# Designing a minibinder for a 3'-phosphoesterase domain

The target is a DNA ligase D-like 3'-phosphoesterase domain-containing protein, and the sequence here may cover just one domain of it.

Target sequence: MSLDEYQRLRDFTKSPEPKGSTKKSAGSIFVVHEHHATHLHYDLRLEMGGVLRSWAVPKEPPEKEGVKRLAIQTEDHPLEYADFEGTIPEGMYGAGAVRIWDKGEFSLEEEKEDRLLFLLKGRKLIGRYALIKTKFKGKDSWLLFKRKP

The site spans several strands and their neighbouring loops, where hydrophobic side chains lie among positively charged ones. The binder is a helical protein of 80 residues.

Starting design: MLTPEERALLRRIIDLAREHDMLTPAAEQVLREEVDRGDFDADLWRELFDDVAERFGLPGLTAEDERLLARAAERDRAAR

Predicted starting complex, target first:
């Protein structure tokens, strides 16, 4: 896991986003950012290996069972990004307003190449969740859903 | 609830996707279980249908199949 792609896509002389660095993790958190870009979307970010592994979700992440979302894995983000809220200037990668939609504790139950099973303890997302890799729309596509207890 | 014809359509979409290496084993299992329960997420299945159709030109999916999917989607949106 690295921040090379995150940093390559951004101009920190113009963007309010943190440059960040890869750090040893002090805890296990998740955040969901609501991103008012060209199209409204949500970014699920999970603290793993000293970075925030990230997925763009075109609709609100599921709070209830029975809803499955396509989620597109994006570049890893620095841990400092977990507290970021602000407006990314027009012309920059990811331009638009960024707001925290949910945040809390993340606990990994299982990690495989094609599957993550985990617990979320947020204000909105609470319970057992899964990310299941697919091959729809290319190689970075996953299914995100709440699992039954 | 999905009708028998709609379930058959969704299974055909899964079969075509698997045949063409568009699904991992884990994703296939999740989707088949959803169909077996009669669950339907219109947005998800529209994306899957469009991806299969675009890549492979629909030799196994007909205009009637598209109508069935559209009716199921209308029903799902109305239930939300």
């Amino acid at each position: 896991m690295s921040l090379d792609e995150y940093q390559r896509l951004r101009d920190f002389t113009k963007s309010p986003e943190p440059k960040g660095s890869t750090k040893k993790s002090a805890g296990s958190i998740f955040v969901v950012h609501e991103h008012h870009a060209t199209h409204l979307h949500y970014d699920l970010r999970l603290e793993m290996g000293g970075v925030l592994r990230s997925w763009a979700v075109p609709k609100e992440p599921p709070e209830k069972e029975g809803v499955k979302r396509l989620a597109i894995q994006t570049e890893d983000h620095p841990l400092e990004y977990a507290d970021f809220e602000g407006t990314i200037p027009e012309g920059m990668y990811g331009a638009g307003a960024v707001r925290i939609w949910d945040k809390g504790e993340f606990s990994l139950e299982e990690e495989k190449e094609d599957r993550l099973l985990f617990l979320l303890k947020g204000r909105k997302l609470i319970g057992r969740y899964a990310l299941i890799k697919t091959k729809f729309k290319g190689k970075d596509s996953w299914l995100l859903f709440k699992r039954k207890p | 609830m999905l009708t028998p014809e709609e379930r058959a359509l969704l299974r055909r979409i899964i079969d075509l996707a698997r045949e063409h290496d568009m699904l991992t084993p884990a994703a296939e299992q999740v989707l088949r279980e959803e169909v077996d329960r009669g669950d339907f997420d219109a947005d998800l299945w529209r994306e899957l249908f469009d991806d299969v159709a675009e890549r492979f030109g629909l030799p196994g999916l007909t205009a009637e199949d598209e109508r069935l999917l559209a009716r199921a989607a209308e029903r799902d949106r109305a239930a939300r």

Each round mutates the current lead, meaning the best binder so far. All structures and binding changes described here are computed, not measured at the bench.

## Round 1

Q: In which direction do L23Y and A26L shift affinity for the target?

A: Downward; predicted affinity drops. In the starting design, binder loop residue Leu23 rests against target Phe136, while Ala26 in helix 2 grazes target Asp114, Arg115 and Ile132. Both replacements add bulk, which may crowd the interface, but the variant cannot be placed reliably enough to tell. The starting design stays the current lead.

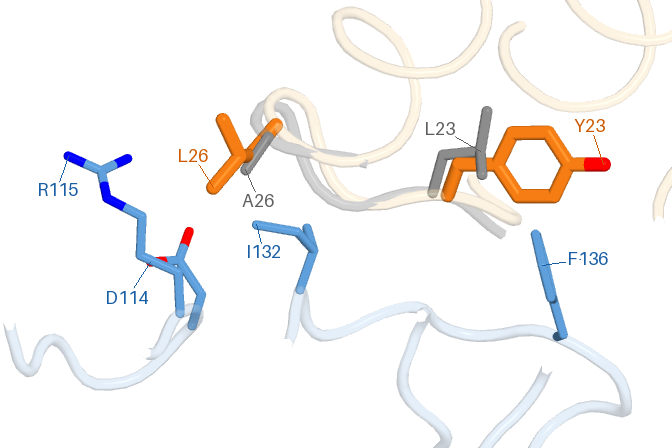
L23Y and A26L near target Asp114, Arg115, Ile132 and Phe136, with old side chains gray, new ones orange and target residues blue. Only one of the repeated predictions is pictured each time, with dashes for its possible hydrogen bonds; the text counts only contacts that most of the models share.

## Round 2

Q: Before L44A goes on the order sheet, does it hurt binding?

A: Yes, predicted binding suffers. Leu44, in binder helix 3, nestles against target Lys68, Leu70 and Leu143. Alanine is probably too small to fill that space, although the variant has no dependable modelled position. Leu44 stays.

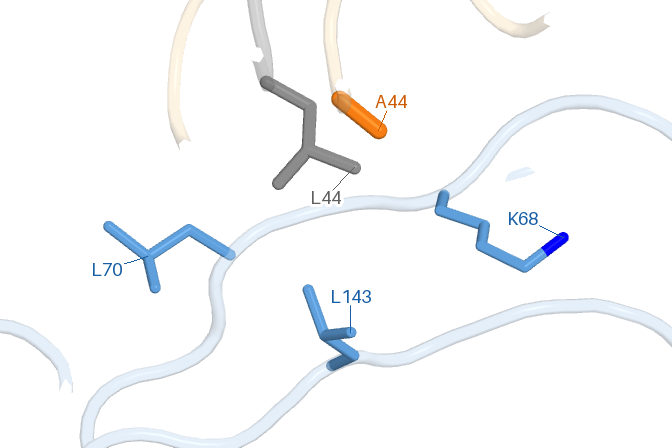
L44A beside target Lys68, Leu70 and Leu143.

## Round 3

Q: Gain, loss or no change from M22Y with E34A?

A: A predicted loss. Binder loop residue Met22 touches target Phe136 and shares a backbone hydrogen bond with target Lys135. Glu34, in helix 2, forms a salt bridge with target Lys68, which alanine cannot do. How the variant sits is uncertain, and either mutation could be responsible. Neither is kept.

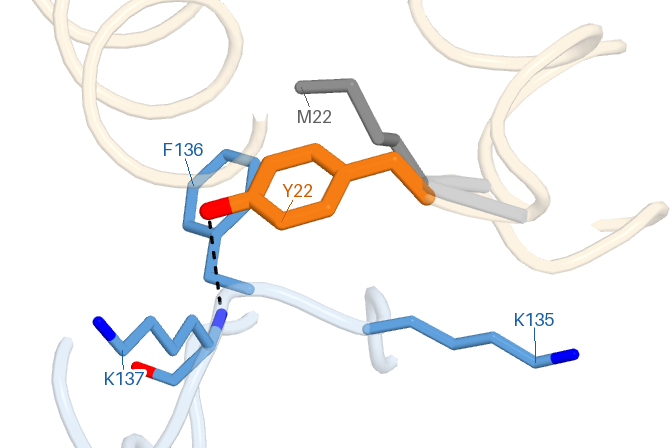
M22Y near target Lys135, Phe136 and Lys137.

## Round 4

Q: Does the variant with D21W and M22Y gain or lose affinity compared with the current lead?

A: It is predicted to lose affinity. Tryptophan removes the charge that pairs binder loop residue Asp21 with target Lys135, and tyrosine replaces the flexible methionine beside target Phe136. Adjacent aromatics may fit this loop poorly, but no trustworthy arrangement emerges to confirm it. Both are dropped.

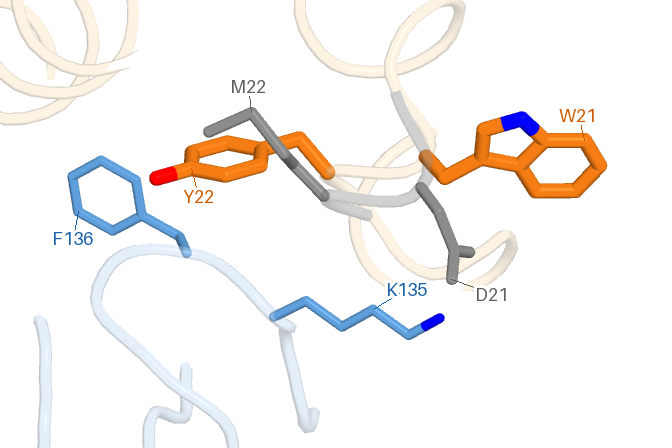
D21W and M22Y beside target Lys135 and Phe136.

## Round 5

Q: So if I introduce E34D, does binding go down?

A: No, predicted binding goes up. Binder Glu34 both leans on target Lys68 and pairs with its charge; Asp34 keeps only the salt bridge. Being one carbon shorter, aspartate may give up less freedom to make that pairing. E34D joins the current lead.

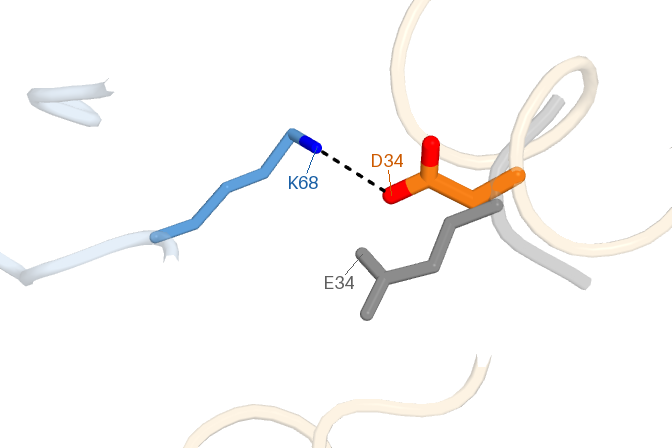
E34D beside target Lys68.

## Round 6

Q: Is E47G an upgrade over the current lead?

A: No, it is a predicted downgrade. Glu47, in binder helix 3, lies against target Leu70, whereas glycine only brushes target Phe136 and Lys137. Losing the side chain probably costs packing, and glycine may also loosen the helix. Glu47 stays.

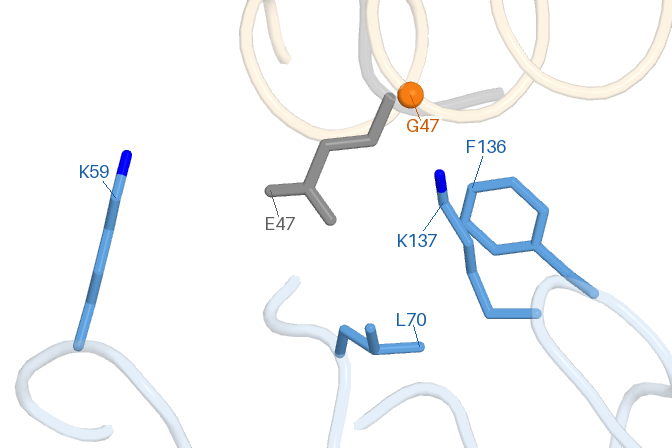
E47G with target Lys59, Leu70, Phe136 and Lys137.

## Round 7

Q: Which way does affinity move with T24V and D34T?

A: Downward, by prediction. Binder loop residue Thr24 hydrogen-bonds to the backbone of target Lys133 and lies along target Lys133 to Lys135. Valine has a similar shape but no hydroxyl, and makes only glancing contact. Binder Thr34, meanwhile, loses the salt bridge to target Lys68. Either loss could matter, and the pair is discarded.

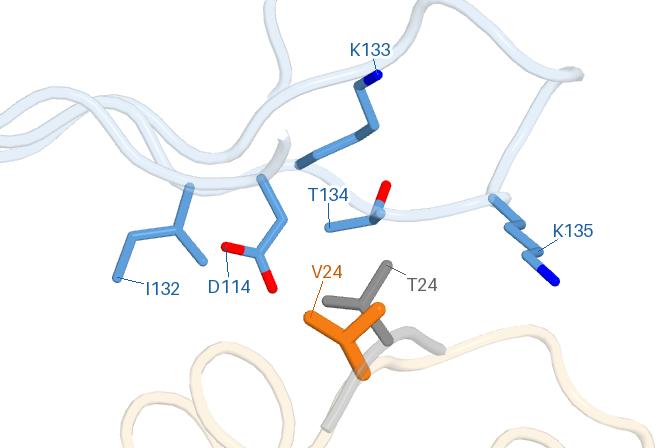
T24V among target Asp114, Ile132, Lys133, Thr134 and Lys135.

## Round 8

Q: Before I order A17W with R77H, do they hurt binding?

A: No, they are predicted to help greatly. In the current lead, Ala17 in helix 1 has no lasting contact with the target, but tryptophan reaches target Phe136. Position 77, in helix 4, makes no consistent contact before or after. Binder Leu48 also gains contact with target Leu70, although binder Met22 loses its backbone hydrogen bonds to the target.

Aromatic packing by Trp17 is a plausible explanation, but neither mutation is tested alone. Both join the current lead.

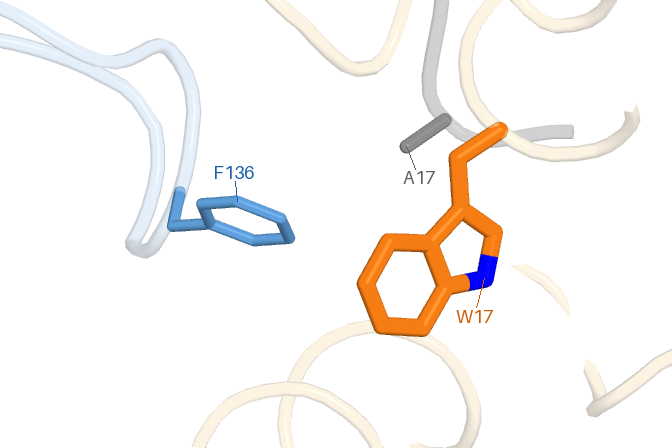
A17W beside target Phe136.

## Round 9

Q: Do A26Y and D34N bring a gain, a loss or no change?

A: A large predicted loss. Binder Tyr26 presses against target Arg115 and Ile132, which alanine only skims, while binder Asn34 trades the salt bridge with target Lys68 for a hydrogen bond. The lost charge, the added bulk or both may outweigh the new contact. Neither is kept.

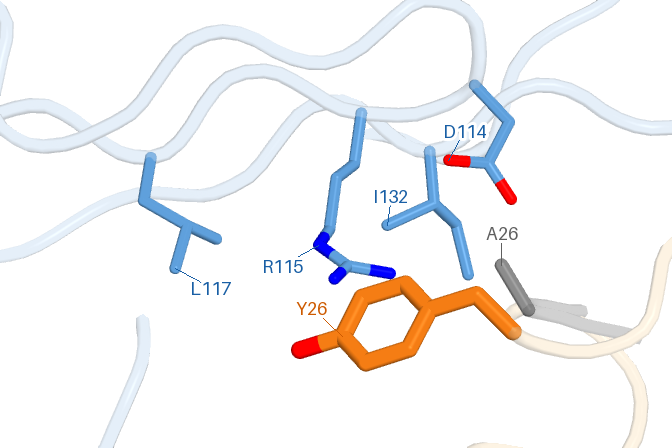
A26Y near target Asp114, Arg115, Leu117 and Ile132.

## Round 10

Q: Compared with the current lead, does a variant carrying R37N and D39S gain or lose affinity?

A: Neither; predicted affinity is about the same. Replacing Arg37 in binder helix 2 removes a like charge near target Lys148, along with most of that contact. Replacing binder loop residue Asp39 removes a salt bridge to the same lysine. The effects may cancel, and the current lead stands.

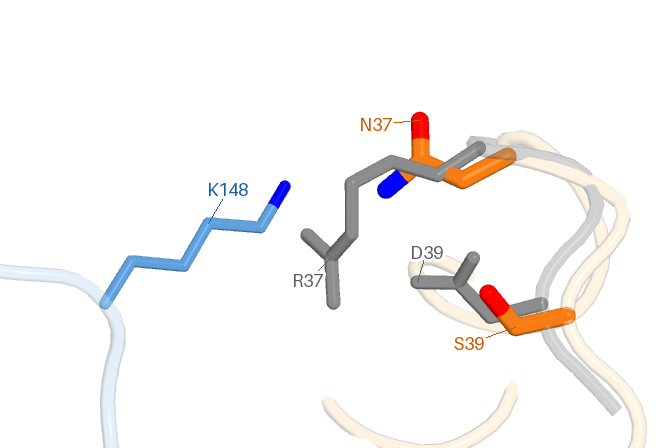
R37N and D39S beside target Lys148.

## Round 11

Q: If I introduce L44M and D51N, does binding go down?

A: Yes, predicted binding drops sharply. Binder Met44 meets target Lys68 and Leu143, as leucine does. Further along helix 3, Asp51 touches target Phe136 and Lys137 and hydrogen-bonds to the latter's backbone; asparagine loses that bond and makes only faint contact. The salt bridge from binder Glu47 to target Lys59 also disappears. Position 51 changes more visibly, but the effects cannot be separated. Both are dropped.

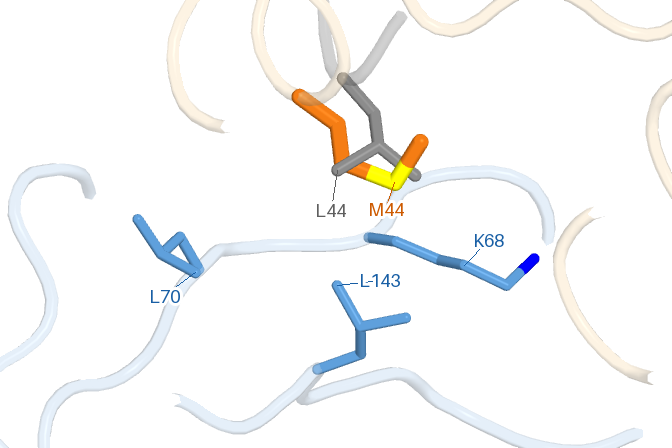
L44M with target Lys68, Leu70 and Leu143.

## Round 12

Q: Is A26S with L44I an upgrade for binding?

A: Yes, it is a predicted upgrade. Where alanine hardly reaches, binder Ser26 hydrogen-bonds to target Asp114 and Arg115 and fits against target Ile132. A small hydroxyl group seems suited to this charged patch. Binder Ile44 retains contact with target Lys68 and Leu143 and adds target Arg69, while binder Met22 regains its backbone bond to target Lys135. The mutations enter the current lead together, their separate contributions unknown.

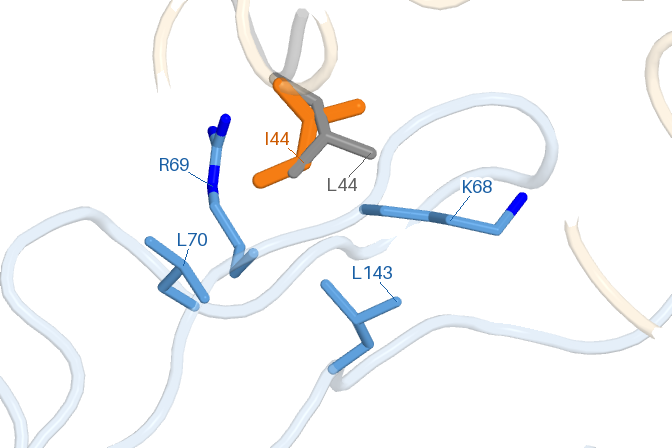
L44I among target Lys68, Arg69, Leu70 and Leu143.

## Round 13

Q: In which direction does E47V shift affinity?

A: Steeply downward, by prediction. In the current lead, Glu47 forms a salt bridge with target Lys59 as well as touching target Leu70. Short, uncharged valine loses the bridge and scarcely reaches the leucine. Together with the glycine result, this suggests that reach and probably charge matter here. Glu47 stays.

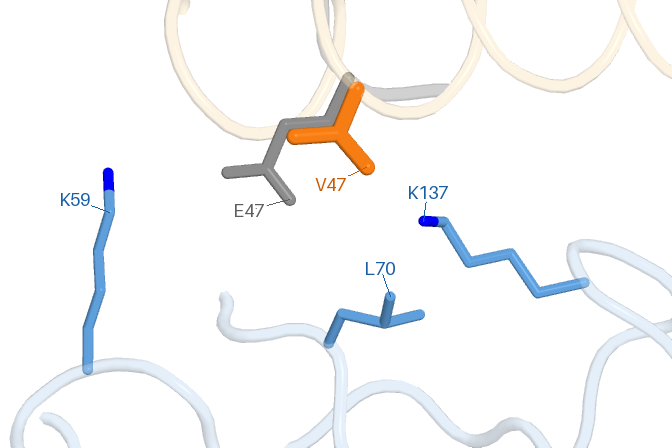
E47V near target Lys59, Leu70 and Lys137.

## Round 14

Q: Before I put D34E on the order sheet, does it hurt binding?

A: Yes, predicted binding suffers badly. Binder Glu34 still pairs with target Lys68, but the binder shifts: its Asp41 loses a hydrogen bond to that lysine's backbone, and its Ile44 loses contact with target Lys68 and Arg69. The longer side chain may preserve the bridge at its neighbours' expense. Asp34 stays.

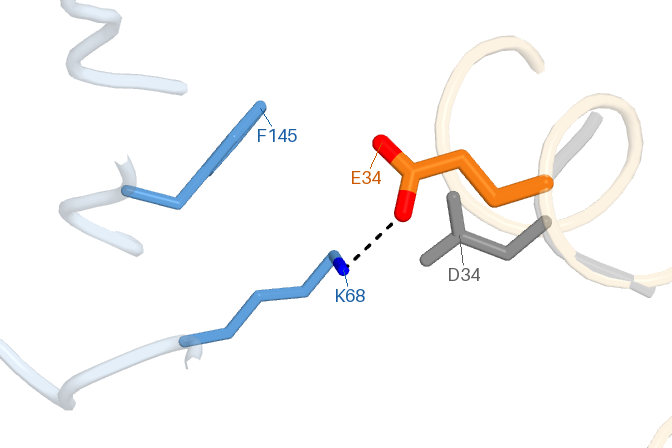
D34E beside target Lys68 and Phe145.

## Round 15

Q: Gain, loss or no change from D34E with R55K?

A: A large predicted loss. Binder Glu34 again keeps the bridge to target Lys68. Arg55, in binder helix 3, hydrogen-bonds to the backbone of target Lys135, whereas lysine merely skirts that loop. Since D34E alone is already very costly, the effect of R55K remains unclear. Neither is kept.

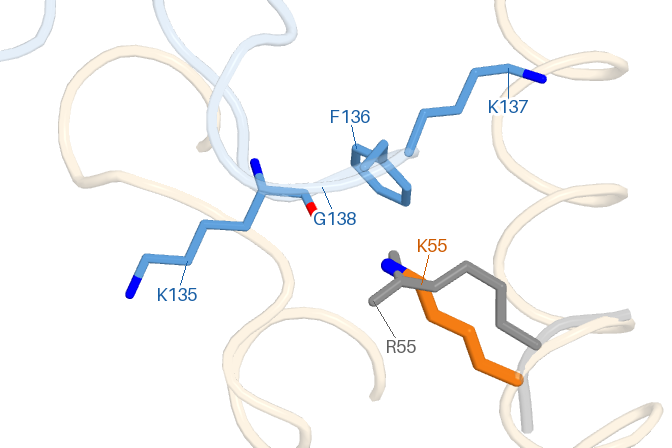
R55K near target Lys135, Phe136, Lys137 and Gly138.

## Round 16

Q: Does the variant with D39E and L48N gain or lose affinity against the current lead?

A: It is predicted to lose a great deal. Binder Glu39 preserves the salt bridge to target Lys148. Leu48, in binder helix 3, spans target Leu70 and Phe136, but asparagine keeps only the phenylalanine contact, and binder Arg55 loses its hydrogen bond. A polar amide probably suits this hydrophobic patch poorly, though D39E may contribute. Both are dropped.

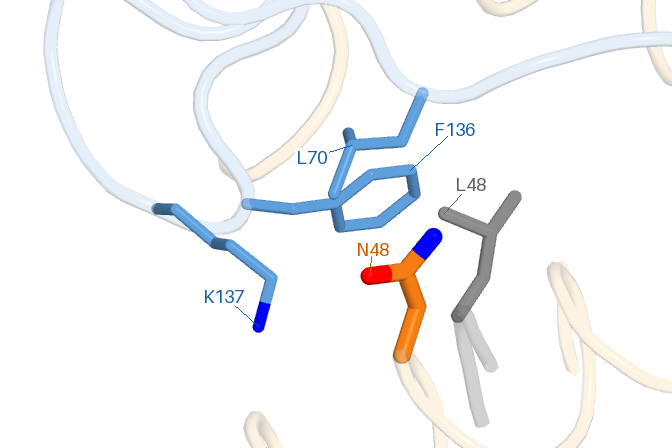
L48N with target Leu70, Phe136 and Lys137.

## What this target wants from a binder

The best design comes from round 12 and carries A17W, A26S, E34D, L44I and R77H. It is predicted to bind far better than the start, and its interface is modelled with confidence.

Final design: MLTPEERALLRRIIDLWREHDMLTPSAEQVLREDVDRGDFDADIWRELFDDVAERFGLPGLTAEDERLLARAAERDHAAR

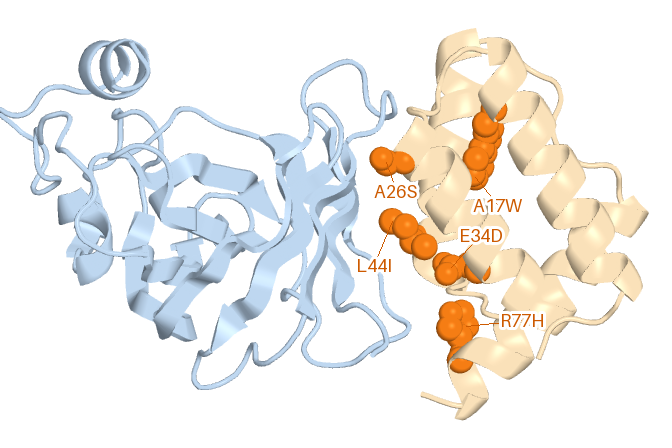
The final complex, with the target pale blue, the binder pale orange and side chains that differ from the start as orange spheres.

The predictions favor hydrophobic side chains around target Phe136, supplied by binder Trp17, Met22, Leu23, Leu48 and Val52. Along the strands, binder Val30 covers target Ile132 and Phe145, Ile44 covers target Leu143, and Leu48 reaches target Leu70.

Around these patches, they favor acids facing lysines: binder Asp21, Asp34, Asp39 and Glu47 pair with target Lys135, Lys68, Lys148 and Lys59, respectively. The clearest evidence supports a short aspartate at 34 and a glutamate at 47, whereas Asp39 appears dispensable when Arg37 is also replaced. The favored design also has small hydroxyl side chains at binder positions 24 and 26, and uses its Asp41, Asp51 and Arg55 to hydrogen-bond to the target's backbone.

In the binder, the predictions disfavor glutamate at 34, alanine at 44, and glycine or valine at 47. On the weaker evidence of paired mutations, they also discourage aromatics at 21 to 23, valine at 24, bulk at 26, an uncharged residue at 34, and asparagine at 48 or 51.